The target is a virion structural protein.

Target sequence: MASAVSNLLIYQGSDFIIDFTVENDNGTDFNLTGYTAACLIKKHYTSSTSQTVTAAVLSPATSGRIQLSLTNSQTAAMKSGRYVYDVVITSSTGLKSRVLEGSVSVLEGVTL

Starting minibinder sequence: QEFEADLDLADGTVVEEVYIYERDGEEYADVYLRNRDGDRFWIQYRRVGDNWPAIQIRLRLRSR

Modelled complex:
């Protein structure tokens, strides 16, 4: 399974929400029935600490949609700077696929 | 070219098409892309100040 590379912007102290849709090669929605999604943000790939991003398969799972989110409290607690992330989906049989990856820029906020 | 730099695209990303428009007082960009591996995807951005955060991504999987 191929993965897209997209860089994300997070404003410190603001809610972060982005919708991500996976399509089959023919342009139809990828059926996410039975899948779970996970997303982590780390300063570096080898970092022992991470920020967990809420990654939810949206109903209906047949639509191929995953929502990634962080609350304003979570983004306020992140230090500004550049990070890396990926999104991994896991099938009902345990097959894991990385479907999105890239870097994250956390931009400074005045009001947190 | 210049707009692409504002999008903070990953290295090796090729922009195929860009559509910039205004809707309900907000400025949007719909951008069609290929990554360095040739995967096709589409990103919708909505301008916030001097930045263009992505608000929606659609990835098309390639056949094995």

All the structures and binding effects described here are predicted by computation, and none has been measured.

## Mutant 1: F41R

F41R is predicted to be strongly unfavorable for binding. Phe41, in the binder's third strand, rests against the target's Val5. Arginine instead touches the target's Ala4 and hydrogen-bonds to the backbone of Val5. That bond is probably poor compensation for putting a charge where a hydrophobic ring covered valine.

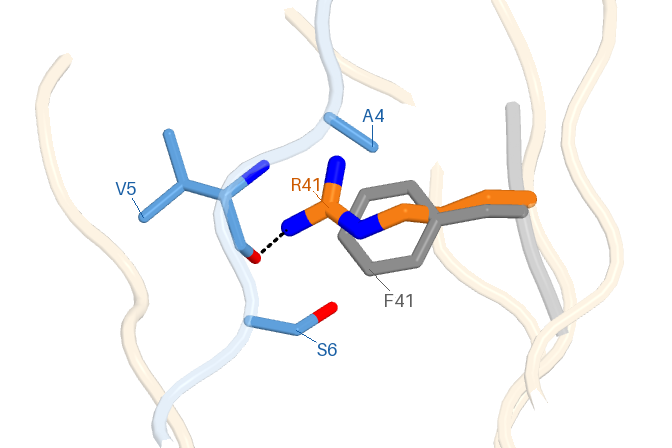
F41R beside the target's Ala4, Val5 and Ser6, with the old side chain in gray, the new one in orange and target residues in blue. The close-ups each come from a single predicted structure, whose polar contacts are dashed; some don't hold up in repeat predictions, and the text doesn't count them.

## Mutant 2: R62A

My read on R62A is that it probably makes no real difference to affinity. Arginine and alanine alike only graze the target's Asp25 from this binder loop, so the long side chain seems to contribute little. The binder's Arg60 gains a contact with the target's Gly27, but the starting design stays the best so far.

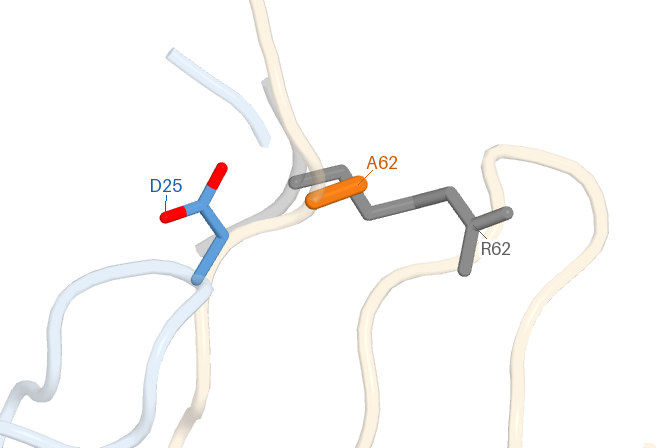
R62A beside the target's Asp25.

## Mutant 3: R60Y

If the binder takes on R60Y, its engagement with the target will likely be enhanced. Arg60, in the binder's fourth strand, forms a salt bridge with the target's Glu23 and touches Asp25. Tyrosine gives up both and lies against Glu23. Exposed salt bridges are often worth little, and tyrosine's liking for β-strands may matter more. This becomes the best design so far.

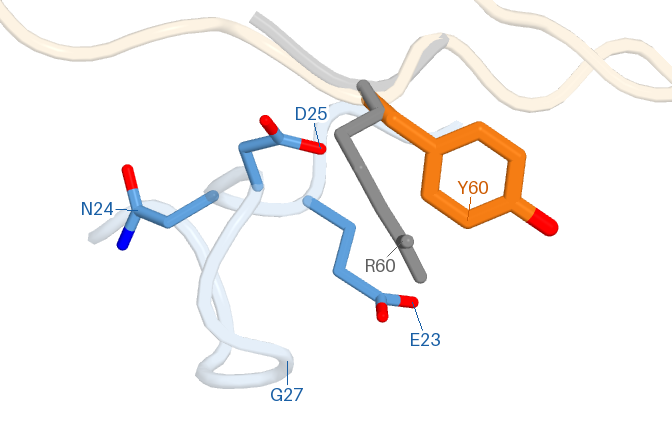
R60Y with the target's Glu23, Asn24, Asp25 and Gly27.

## Mutant 4: Y60D

Y60D is expected to be highly unfavorable for binding. The tyrosine lies against the target's Glu23, whereas the aspartate mutant cannot be placed reliably on the target. Aspartate suits strands poorly and would probably be repelled by the target's Glu23 and Asp25. Tyr60 stays.

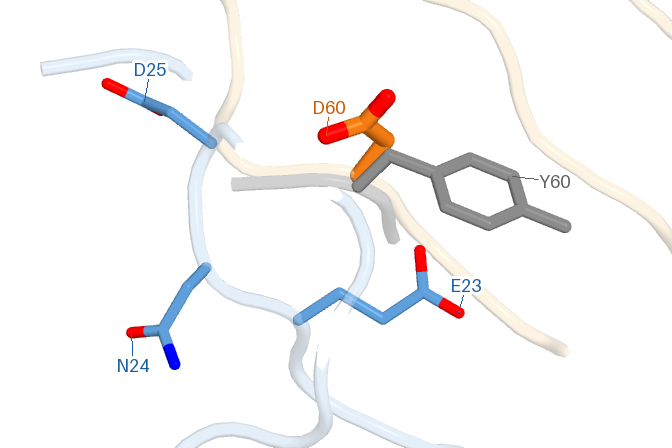
Y60D with the target's Glu23, Asn24 and Asp25.

## Mutant 5: D8N

With D8N, affinity is probably about unchanged. Asparagine at this binder loop position keeps the contact and backbone hydrogen bond with the target's Asn7, but loses aspartate's salt bridge to the target's Arg82. That charge pair appears dispensable, though with nothing gained, Asp8 stays.

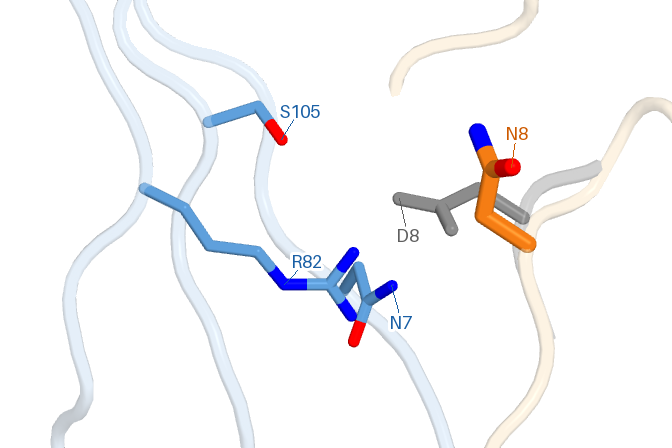
D8N with the target's Asn7, Arg82 and Ser105.

## Mutant 6: F41L

If the binder takes on F41L, its engagement will likely be preserved. The side chain's contact shifts from the target's Val5 to Ala4. Elsewhere, the binder's Val48 gains a backbone hydrogen bond to the target's Tyr11, while the binder's Asn35 loses its bond to the backbone of the target's Ser3. Set beside arginine, leucine suggests that hydrophobic character matters more here than a ring. Phe41 is kept.

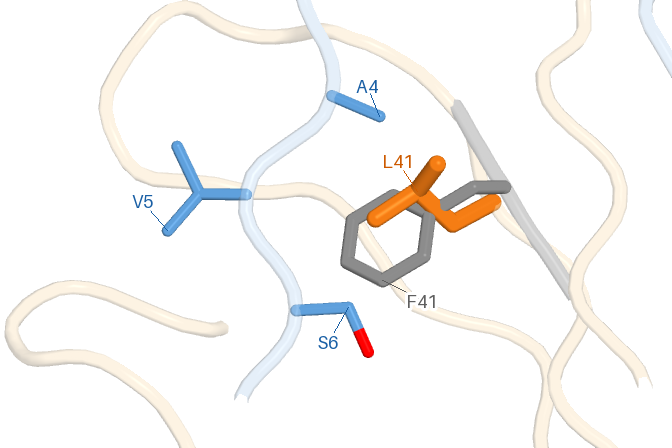
F41L with the target's Ala4, Val5 and Ser6.

## Mutant 7: R58Y

R58Y is predicted to be very unfavorable for binding. Arg58, in the binder's fourth strand, lies along the target's Thr21 and Glu23 and forms a salt bridge with the latter. With tyrosine, no dependable binding arrangement emerges. Unlike position 60, this site may need arginine's charge or flexibility.

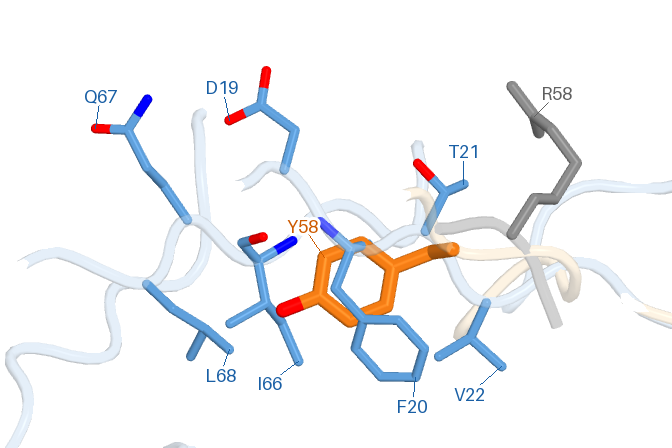
R58Y overlaid on the earlier design's pose, with target residues including Asp19, Phe20, Thr21 and Val22.

## Mutant 8: L61Y

I read L61Y as a probable loss in affinity. Leu61, in the binder's fourth strand, nestles against the target's Val22 and Phe30, while its backbone pairs with Glu23 and Asp25. Tyrosine keeps all this, reaches the target's Val99 and hydrogen-bonds to Ser97. The contacts don't explain the loss, though a larger, more polar side chain may strain this hydrophobic site.

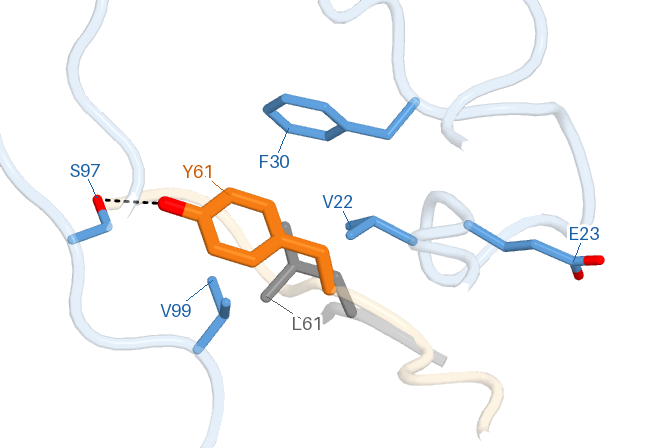
L61Y with the target's Val22, Glu23, Phe30, Ser97 and Val99.

## Mutant 9: I55Y

With I55Y, engagement with the target will likely be severely impaired. Ile55, in the binder's fourth strand, makes a backbone hydrogen bond with the target's Asp19. The tyrosine mutant has no trustworthy placement. Isoleucine's compact, β-branched shape may help hold the strand in position for pairing.

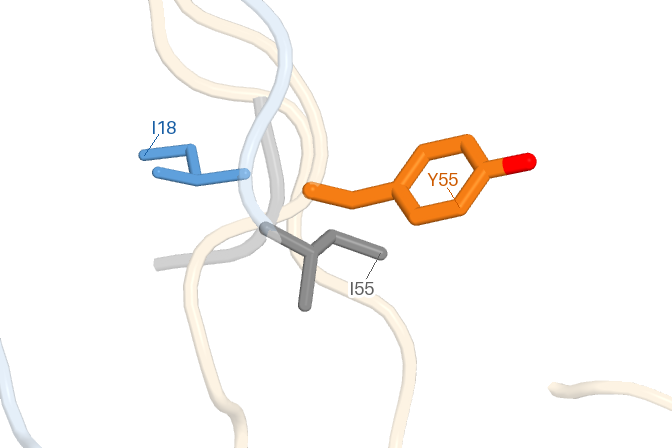
I55Y beside the target's Ile18.

## Mutant 10: L59T

L59T is computed to be unfavorable for binding. Leu59, in the binder's fourth strand, touches the target's Phe20 and pairs through its backbone with Thr21 and Glu23. Threonine keeps these and adds contacts with the target's Ala2, Ala4, Val22 and Val99, plus hydrogen bonds to the backbone of Ser3, Ala4 and Val99. The binder's Phe41 also reaches the target's Ser3. More contacts need not mean a better design: burying a hydroxyl in place of leucine's hydrocarbon may cost more than they return.

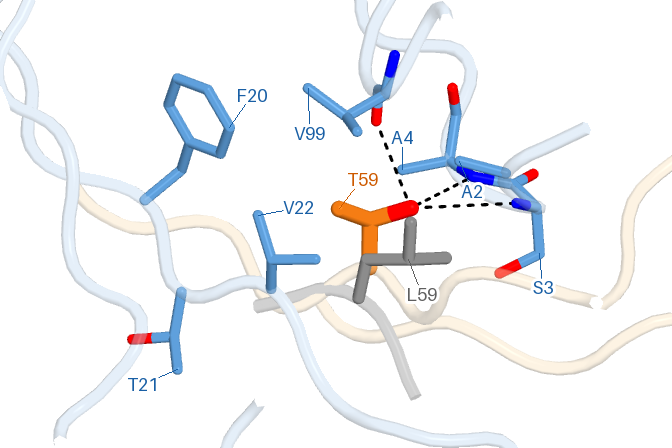
L59T with target residues including Ala2, Ser3, Ala4, Phe20, Val22 and Val99.

## Mutant 11: Y45N

My read on Y45N is a probable steep loss in affinity. Tyr45, in the binder's third strand, only brushes the target's Ser6, yet the asparagine mutant's position on the target is uncertain. So light a contact hardly explains this; the ring may support the binder's own fold.

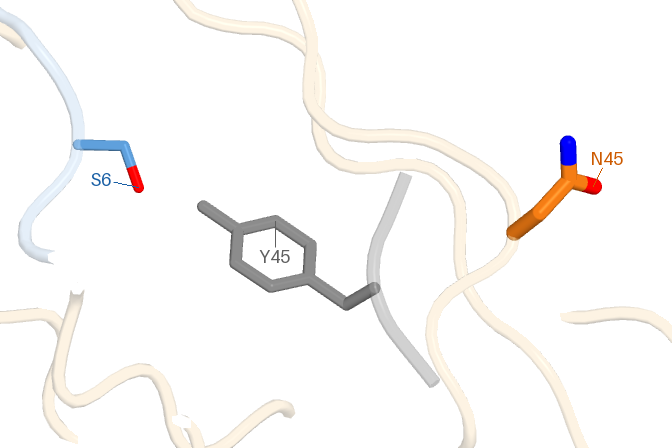
Y45N overlaid on the earlier design's pose, beside the target's Ser6.

## Mutant 12: I55L

If the binder takes on I55L, its engagement will likely be greatly impaired. The backbone hydrogen bond with the target's Asp19 disappears, leaving only glancing contact with Ile18 and Asp19. Leucine is the same size as isoleucine, so bulk cannot be the whole story. Both leucine and tyrosine lack β-branching, which may be what this position needs.

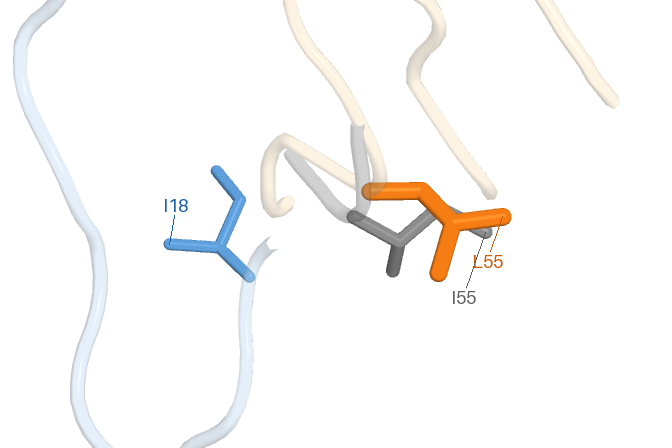
I55L beside the target's Ile18.

## Mutant 13: F41P

F41P is predicted to be sharply unfavorable for binding. Phenylalanine covers the target's Val5, while the proline mutant yields no convincing complex. Although nonpolar, proline lacks a backbone NH and restricts the chain, so it probably disrupts the binder's third strand.

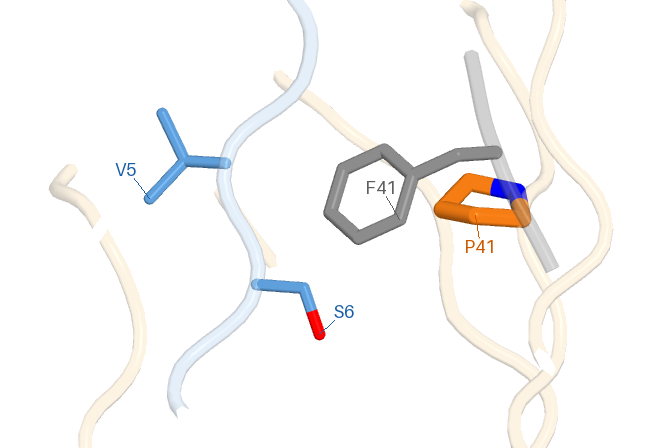
F41P with the target's Val5 and Ser6.

## Mutant 14: Y60T

Y60T probably makes no real difference to affinity. Threonine trades tyrosine's contact with the target's Glu23 for one with Asp25 and a backbone hydrogen bond to Ser3. The binder's Leu61 loses its backbone pairing with Asp25. Tyrosine and threonine are both uncharged and comfortable in strands, which may explain why either serves. Tyr60 is retained.

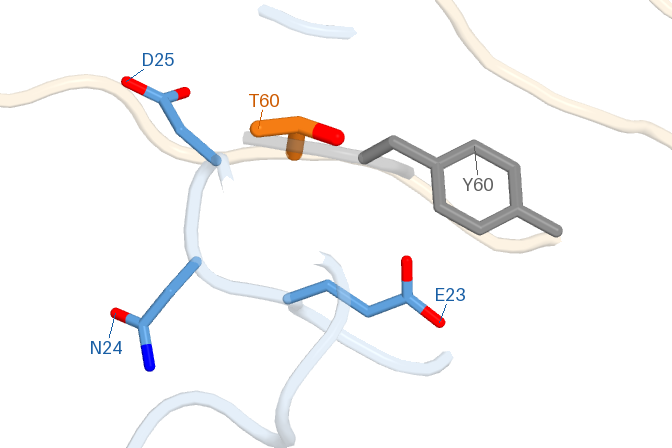
Y60T with the target's Glu23, Asn24 and Asp25.

## Mutant 15: I57Y

With I57Y, the binder's engagement will likely be badly impaired. Ile57, in its fourth strand, fits among the target's Ile18, Phe20 and Leu100, with its backbone paired to Asp19 and Thr21. The tyrosine mutant settles into no reliable position, probably because the ring is too large for this hydrophobic pocket.

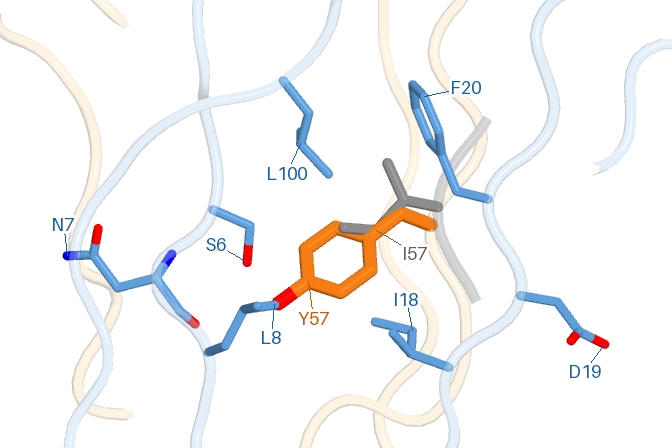
I57Y overlaid on the earlier design's pose, with target residues including Ile18, Asp19, Phe20 and Leu100.

## Mutant 16: E17A

E17A is predicted to be favorable for binding. Neither side chain at this position in the binder's first strand makes lasting contact with the target, so the effect is presumably indirect. The binder's Leu7 and Asn35 gain hydrogen bonds to the target's Ser6 and Ser3, respectively, while the binder's Asp8 loses a backbone bond to the target's Asn7. These shifts leave the cause unclear. The mutation is carried forward.

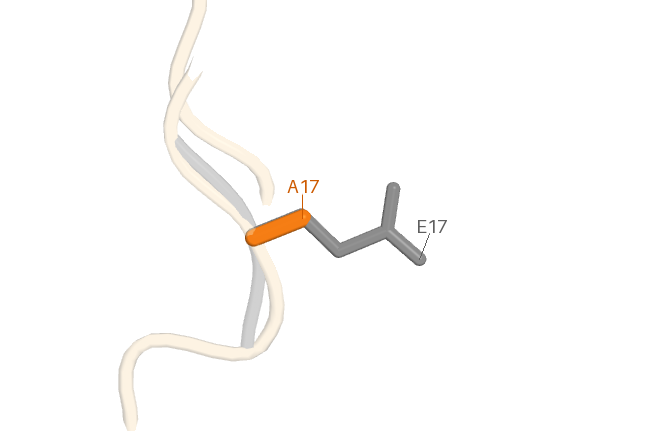
E17A, with no target residue near enough to be drawn.

## What this target wants

The best design overall combines R60Y and E17A. It is predicted to bind far better than the start, with a confidently modelled interface.

Final sequence: QEFEADLDLADGTVVEAVYIYERDGEEYADVYLRNRDGDRFWIQYRRVGDNWPAIQIRLYLRSR

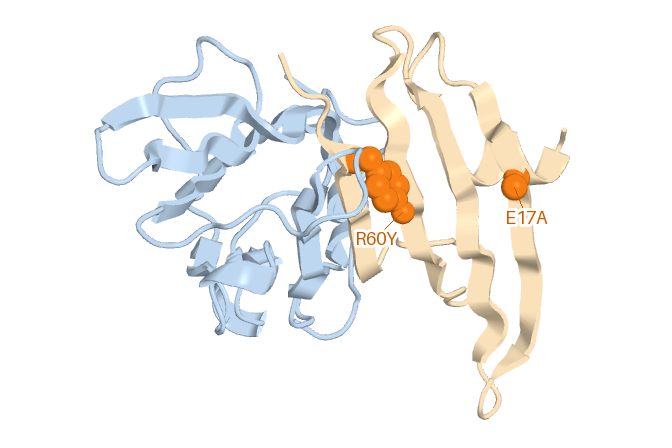
The final complex, with the target in pale blue, the binder in pale orange and the side chains that differ from the start as orange spheres.

The predictions favor a binder strand that pairs backbone to backbone with the target from Asp19 to Asp25. Along it, they favor isoleucine at binder position 55 and aliphatic side chains at 57, 59 and 61, fitted to the target's Ile18, Phe20, Val22, Phe30, Val99 and Leu100. Between these, position 58 prefers arginine to tyrosine beside the target's Glu23, while position 60 does well with uncharged tyrosine or threonine.

Near the target's N-terminal loop, the predictions favor phenylalanine or leucine at binder position 41 and retaining Tyr45. The charges at binder positions 8 and 62 appear optional, and alanine is preferred to glutamate at 17.

The binder substitutions to avoid are tyrosine at 55, 57, 58 or 61, leucine at 55, threonine at 59, aspartate at 60, asparagine at 45, and arginine or proline at 41. At the hydrophobic sites, the predictions favor a well-fitting nonpolar side chain over extra hydrogen bonds.